Target sequence, the type II restriction enzyme MunI from Mycoplasma sp.: MGKSELSGRLNWQALAGLKASGAEQNLYNVFNAVFEGTKYVLYEKPKHLKNLYAQVVLPDDVIKEIFNPLIDLSTTQWGVSPDFAIENTETHKILFGEIKRQDGWVEGKDPSAGRGNAHERSCKLFTPGLLKAYRTIGGINDEEILPFWVVFEGDITRDPKRVREITFWYDHYQDNYFMWRPNESGEKLVQHFNEKLKKYLD

Starting sequence, a 69-residue minibinder: ETPDQKAFKRNAEKMFILLKEDHPDKTTEEIKELMKKIFLKIAATLEGEALKEFFEILNEDGDFFDKLN

In silico complex, binder last:
Amino acid sequence: MGKSELSGRLNWQALAGLKASGAEQNLYNVFNAVFEGTKYVLYEKPKHLKNLYAQVVLPDDVIKEIFNPLIDLSTTQWGVSPDFAIENTETHKILFGEIKRQDGWVEGKDPSAGRGNAHERSCKLFTPGLLKAYRTIGGINDEEILPFWVVFEGDITRDPKRVREITFWYDHYQDNYFMWRPNESGEKLVQHFNEKLKKYLD
Amino acid sequence: ETPDQKAFKRNAEKMFILLKEDHPDKTTEEIKELMKKIFLKIAATLEGEALKEFFEILNEDGDFFDKLN
Repeated sequence: MGKSELSGRLNWQALAGLKASGAEQNLYNVFNAVFEGTKYVLYEKPKHLKNLYAQVVLPDDVIKEIFNPLIDLSTTQWGVSPDFAIENTETHKILFGEIKRQDGWVEGKDPSAGRGNAHERSCKLFTPGLLKAYRTIGGINDEEILPFWVVFEGDITRDPKRVREITFWYDHYQDNYFMWRPNESGEKLVQHFNEKLKKYLD
Repeated sequence: ETPDQKAFKRNAEKMFILLKEDHPDKTTEEIKELMKKIFLKIAATLEGEALKEFFEILNEDGDFFDKLN
């Protein structure tokens, strides 16, 4: 257990090395650097987790009884593909992740007709079927946390109206998102994971 | 009802509130219709058990949308 226990620590020196080299700091590079030599692994767009629902067939009697859909659900390839995932390779627990970059400023401006799409995407992440799939595959069943992590980037992280909407939307699940503000280093991103989320992988 | 199902119901109610803020000219019924269109888009991305649970929550007490104010 010697080196593996020590390798469970996040590698802050690797993060500093990314800054010194001028390498682009995106979520994948940040976590790949700090997870090197640890039991944690970040998967970028994990192919083995693509289309989590694709092989489940809805029974005909359920369709007819509850809702008579106008489309053929048995032939449609629909699914959810996470932007990333973090696995603890000792426990095999997986935290699924989404990266949401959104620019544009809305605070102080008149309402616009195009804003409904943002609420659709937020509601989709909370659907019980998606949450059930993430918990079943990833093994995070703790009720106080959602089984996914959203990292926001761009103007959405600073716009007061957007920040209020996200805060309201997440309610008591405030640990399930992070605002990675422009020109901030990956240090706070890694700190959020380490302090708020890592325990659910252990 | 699971904690995740409760969280979805609360967030669906939050969507109603947020849509009203974004569309101050729309009546309550117009907001409900917009919300139904959004739920149909979400349902189109779901399959199997996830789709079943989505519809069961929306239909559990008759018409979930009728209760929104």

The site on MunI was largely helical, with a hydrophobic patch around Phe126, Phe168 and Trp169 and charged residues including Lys132 and Lys161. All three binder helices contacted it. Structures and binding outcomes were computational estimates, and none was measured.

Each candidate was made from, and compared with, the best design so far, called the reference. Changed residues below belong to the binder, and their contact partners to the target.

## Candidate 1

Asp22Ile removed helix 1 salt bridges to target Arg115 and Lys161, while Thr45Tyr replaced a helix 2 residue resting on Lys124. The candidate ranked lower. It could not be placed reliably, leaving the lost charge only a possible cause.

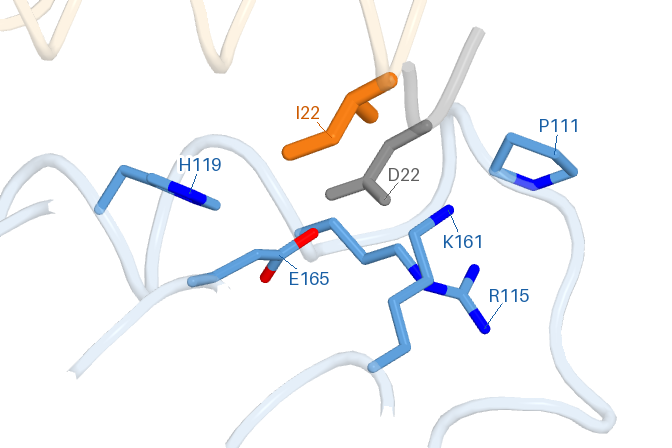
Asp22Ile near target Arg115 and Lys161, with the old side chain gray, the new one orange and target residues blue. Here and below, any dashes link polar atoms that lie close in one sampled model; the description keeps to bonds found in a majority of the models.

## Candidate 2

Ile17Leu, Leu46Pro and Ala50Ile altered residues that respectively touched target Phe168, grazed Trp78 and Thr127, and lay against Tyr53 and Gly129. Binding was predicted to be greatly impaired, and no dependable pose emerged. Proline may have strained the binder's loop, or isoleucine crowded helix 3.

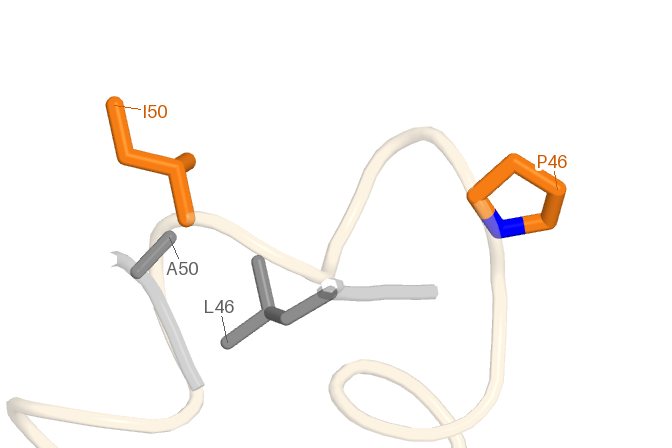
Ala50Ile and Leu46Pro, with the old binder overlaid on the new pose.

## Candidate 3

Asn11Gln lengthened a helix 1 side chain lying against target Phe126 and Trp169. This candidate ranked far higher and became the reference. Glutamine kept both contacts and hydrogen-bonded to the Trp169 backbone as the pose shifted. Its extra methylene probably positioned the amide better.

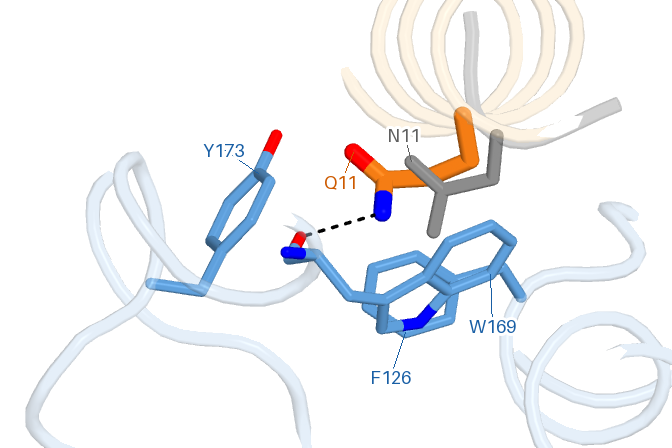
Asn11Gln with target Phe126, Trp169 and Tyr173.

## Candidate 4

Glu47Thr changed a loop residue touching target Trp78 and Gly79, and Phe55Leu a helix 3 residue on Val62. The ranking barely moved, and neither was kept. Threonine hydrogen-bonded to the backbone of target Tyr53 and Ala54, and leucine met Ile66, apparently an even trade.

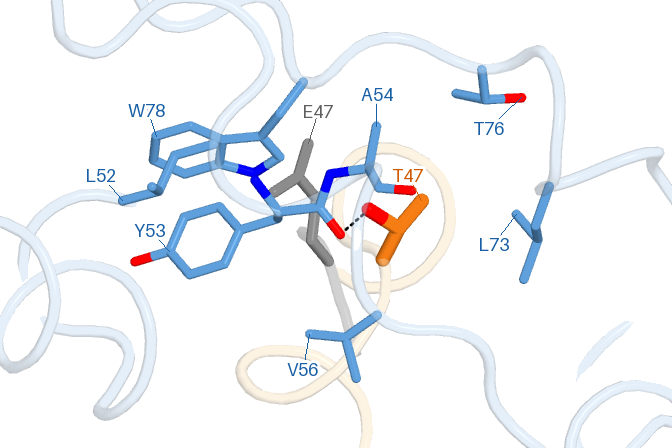
Glu47Thr with target Tyr53, Ala54 and Trp78.

## Candidate 5

Gln11Asn shortened the side chain bonded to target Trp169, and Phe55Lys put a charge where phenylalanine had met Val62. The pair ranked far lower, without a trustworthy pose. Undoing the earlier gain probably contributed.

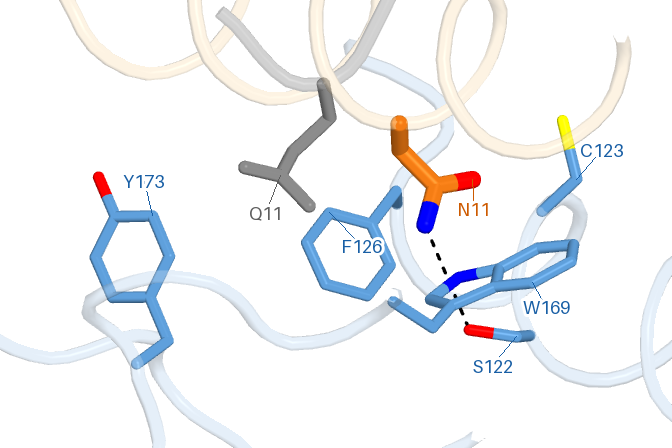
Gln11Asn with target Phe126 and Trp169.

## Candidate 6

Gln5Phe and Leu51Tyr replaced residues on target Pro128 and Leu58, while Thr45Ser trimmed one that brushed Trp78, Gly79 and Lys124. Together they were predicted to impair binding. Serine hydrogen-bonded to target Thr127 and tyrosine reached Pro59 and Val62, but binder Ile42 and Ala44 lost packing, which perhaps mattered more.

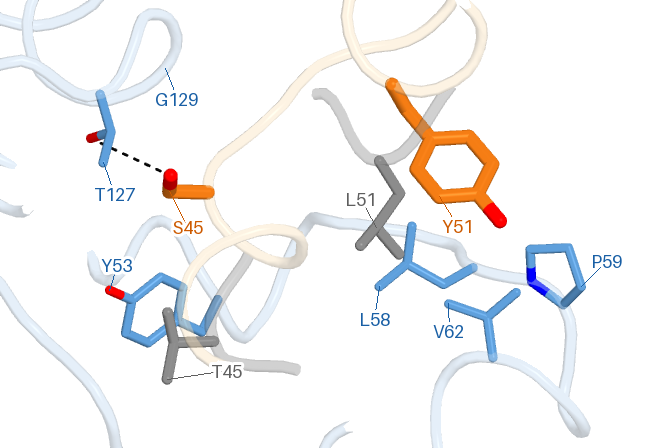
Leu51Tyr and Thr45Ser with target Leu58, Val62 and Thr127.

## Candidate 7

Asp22Leu and Glu53Trp removed salt bridges to target Lys161 and Lys132. The candidate fell far below the reference. Leucine lay against target Arg115 and tryptophan found no stable partner, suggesting that hydrophobic bulk could not replace the charge pairs.

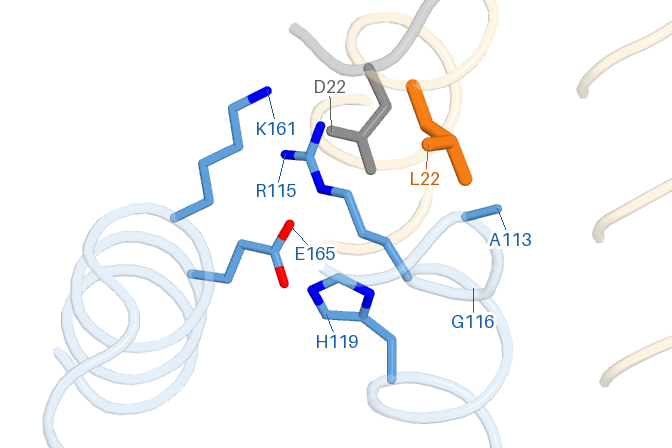
Asp22Leu with target Arg115 and Lys161.

## Candidate 8

Gln11Ile removed the amide bonded to target Trp169, while Asp22Glu and Glu53Phe altered the partners of Lys161 and Lys132. The result ranked lower. Isoleucine packed without a hydrogen bond, glutamate switched to target Arg115, and phenylalanine made no lasting contact. Any of the lost polar interactions could have contributed.

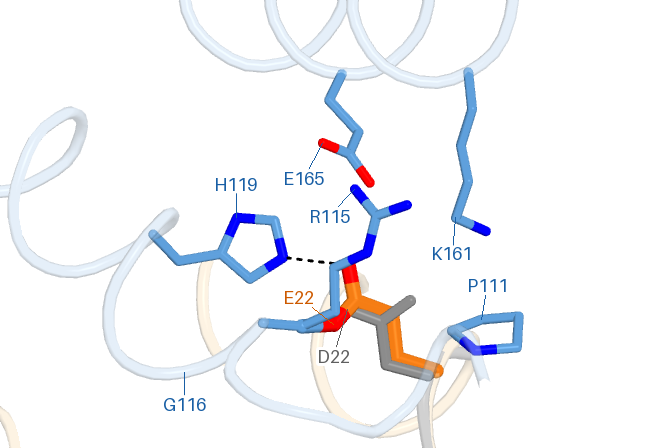
Asp22Glu with target Arg115, His119 and Lys161.

## Candidate 9

Glu53Ile alone removed the helix 3 salt bridge to target Lys132. It was predicted to impair binding. Isoleucine had no consistent partner, so the acid's charge probably mattered, in keeping with both aromatic replacements.

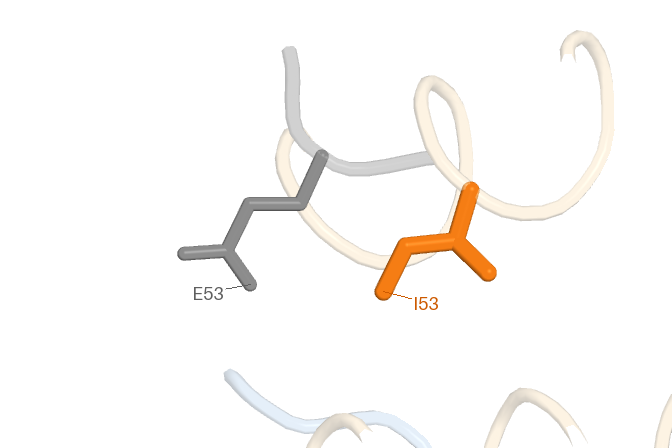
Glu53Ile, with the old binder overlaid on the new pose.

## Candidate 10

Arg10Gln replaced a residue touching target His172 and Tyr173, Asp22Arg reversed the charge facing Lys161, and Leu40Ile reshaped a contact with Ile66. This combination ranked far lower and gave no reliable pose. Repulsion from target Lys161 was one plausible cause.

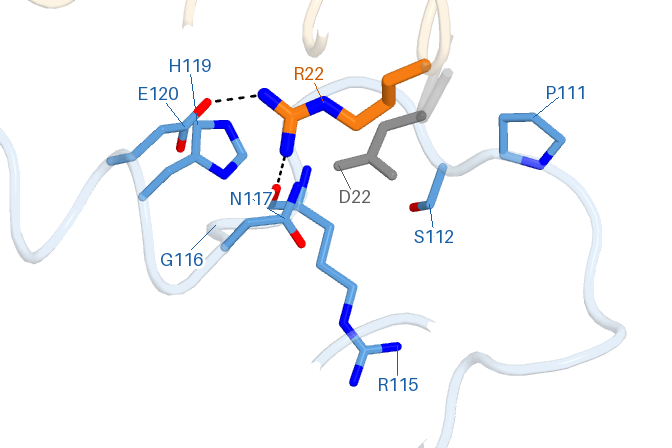
Asp22Arg with target Arg115, His119 and Glu120.

## Candidate 11

Gln11Leu removed the hydrogen bond to target Trp169, Phe39Val shrank a residue on Cys123, and Thr45Phe enlarged one skimming Trp78, Gly79 and Lys124. The candidate ranked lower. In a different pose, leucine still touched target Trp169, valine lost contact, and phenylalanine met Val80, Lys124 and Leu130. The added packing apparently did not offset the losses.

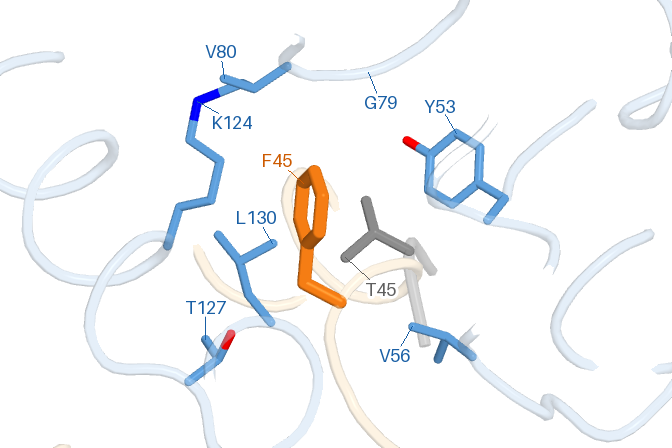
Thr45Phe with target Val80, Lys124 and Leu130.

## Candidate 12

Gln11Asn shortened the partner of target Trp169, and Ala44Gly removed a methyl group from against Phe67. A large impairment of binding was predicted. Glycine made only glancing contacts and may have loosened helix 2. Asparagine still hydrogen-bonded to target Trp169, suggesting that glutamine's particular bond to the backbone mattered.

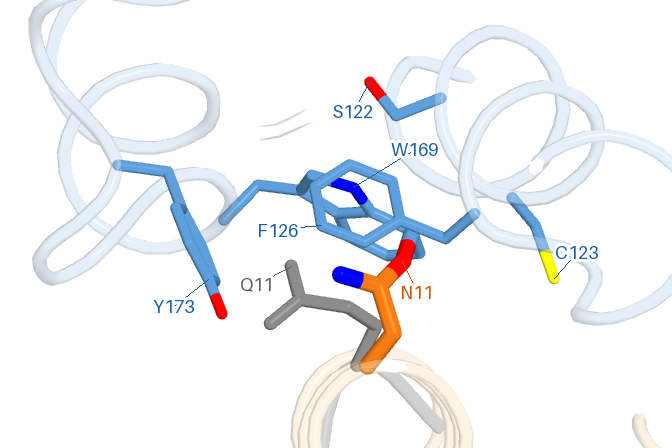
Gln11Asn with target Phe126, Trp169 and Tyr173.

## Candidate 13

In helix 1, Ala7Val enlarged a residue on target Tyr173, and Glu13Gln neutralized one without a regular partner. The pair ranked higher and became the reference. Valine reached target Phe126 and Leu131 as well, while glutamine stayed out of contact. Better hydrophobic filling was the likely reason, although neither change was tested alone.

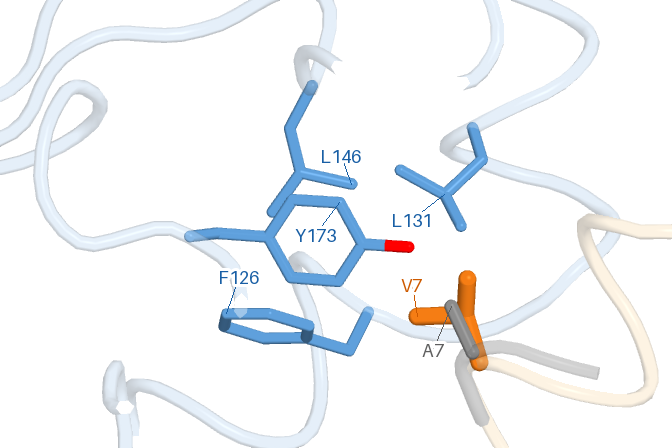
Ala7Val with target Phe126, Leu131 and Tyr173.

## Candidate 14

Thr45Ser altered a residue hydrogen-bonded to target Lys124, while Phe55Leu and Ile57Leu changed faint contacts with Ile66 and Pro128. The candidate ranked about level and was not kept. Serine retained the bond, binder Leu57 settled on target Pro128, and binder Leu55 lost contact, so small effects may have cancelled.

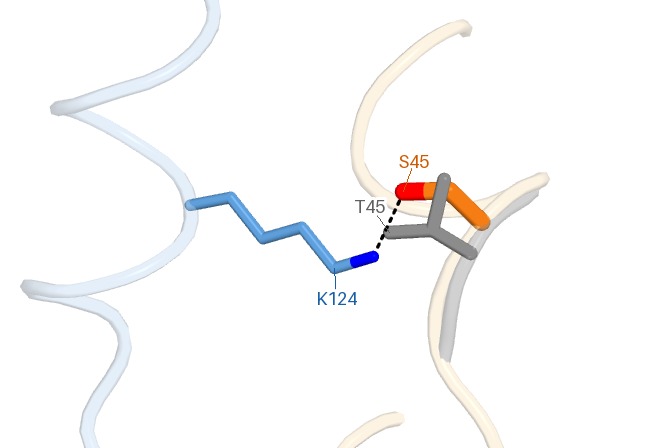
Thr45Ser with target Lys124.

## Candidate 15

Val7Phe enlarged the residue amid target Phe126, Leu131 and Tyr173, Asp22Lys reversed the charge facing Lys161, and Leu40Met altered a contact with Ile66. The ranking dropped sharply, and no convincing pose was found. Crowding and charge repulsion were both plausible.

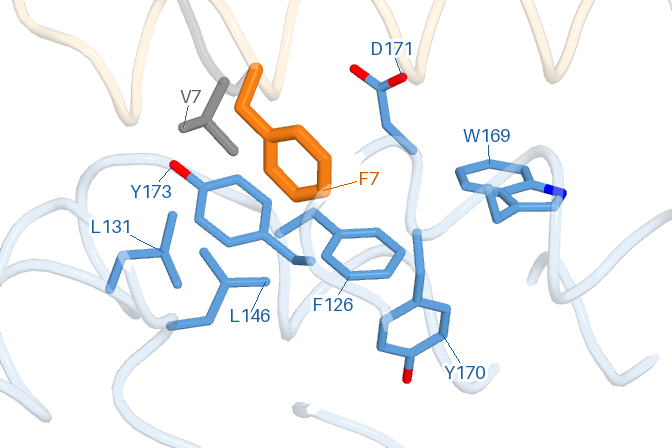
Val7Phe with target Phe126, Leu131 and Tyr173.

## Candidate 16

Leu19Asn changed a residue with no stable contact, Ile38Arg one on target Glu120, and Leu46Trp one grazing Thr127. Predicted binding was essentially unchanged, so the reference stayed. Asparagine hydrogen-bonded to target Glu120, arginine formed a salt bridge with it, and tryptophan engaged Thr127. Packing lost by binder Val7 and Ile42 may have offset these gains.

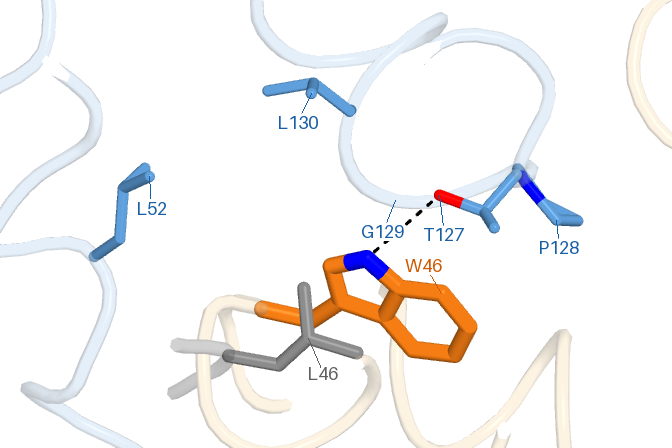
Leu46Trp with target Thr127 and Gly129.

## Candidate 17

Ile17Leu and Ala44Gly changed residues resting on target Phe168 and Phe67. They ranked roughly alongside the reference and were dropped. Leucine kept its contact, and glycine formed a backbone hydrogen bond with target Trp78, perhaps compensating for the missing methyl group.

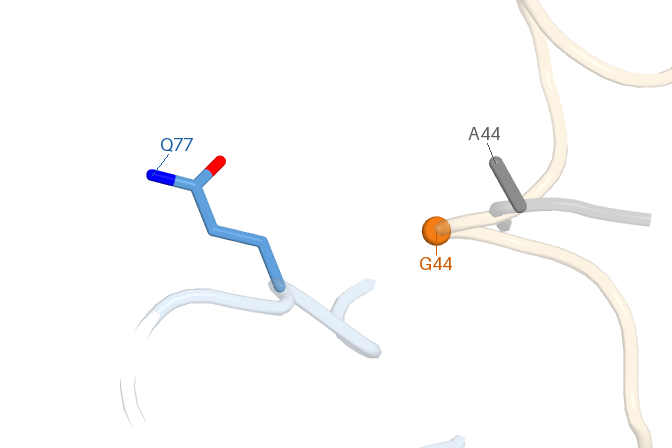
Ala44Gly with target Gln77.

## Candidate 18

Pro3Ala changed a helix 1 residue on target Glu143, Thr45Ser the partner of Lys124, and Phe55Leu a weak contact with Ile66. The trio was predicted to improve binding slightly and became the reference. Alanine kept its contact, serine bonded to target Lys124 through both backbone and side chain, and leucine packed against Ile66. The contacts did not clearly explain why this fared better than the similar candidate 14.

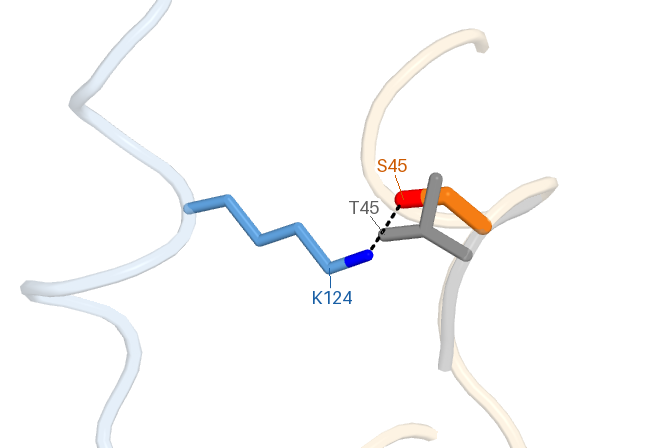
Thr45Ser with target Lys124.

## Candidate 19

Glu47Thr replaced the loop residue lying on target Trp78. The ranking hardly changed, and the reference stood. Threonine hydrogen-bonded to the backbone of target Leu52 and Trp78, but binder Ser45 let go of target Lys124, possibly cancelling the benefit.

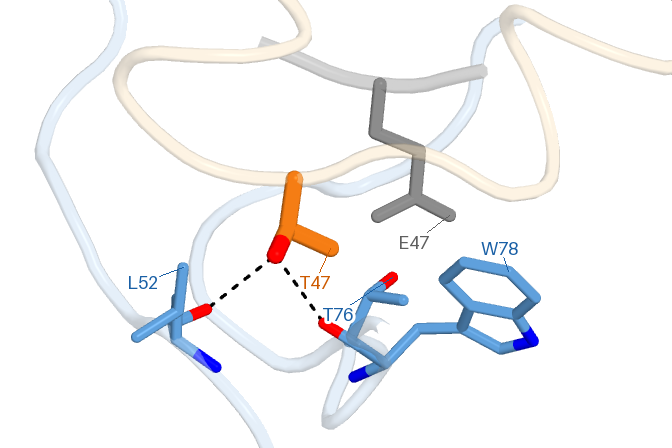
Glu47Thr with target Leu52, Thr76 and Trp78.

## The final design and what the predictions favored

The best design was candidate 18: ETADQKVFKRQAQKMFILLKEDHPDKTTEEIKELMKKIFLKIAASLEGEALKEFLEILNEDGDFFDKLN

It carried Pro3Ala, Ala7Val, Asn11Gln, Glu13Gln, Thr45Ser and Phe55Leu. It ranked far higher than the start, and its interface was predicted with moderate confidence.

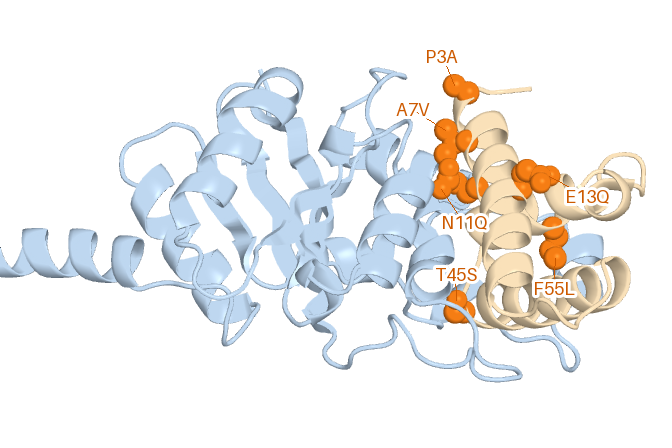
The final complex, with the target pale blue, the binder pale orange and side chains differing from the start as orange spheres.

The predictions favored a binder whose first helix fitted closely over the target's aromatic patch. The clearest preference was for binder Gln11, an amide long enough to reach the backbone of target Trp169. A modest hydrophobic residue, Val7, appeared to suit target Phe126, Leu131 and Tyr173. Binder Phe8, Lys14, Met15, Leu18 and Ile42 also formed the interface but were never varied.

Acids were favored opposite the target's lysines: binder Glu53 for Lys132 and, less certainly, binder Asp22 for Lys161. Every candidate replacing Asp22 ranked lower, even with glutamate, though all carried other changes. Binder position 45 accepted serine or threonine, and position 47 glutamate or threonine.

The predictions argued against removing those two acids or making binder position 11 shorter or nonpolar. More tentatively, they disfavored aromatic bulk at binder positions 7 and 45. Extra contacts around the loop brought no clear gain when existing ones were lost in exchange.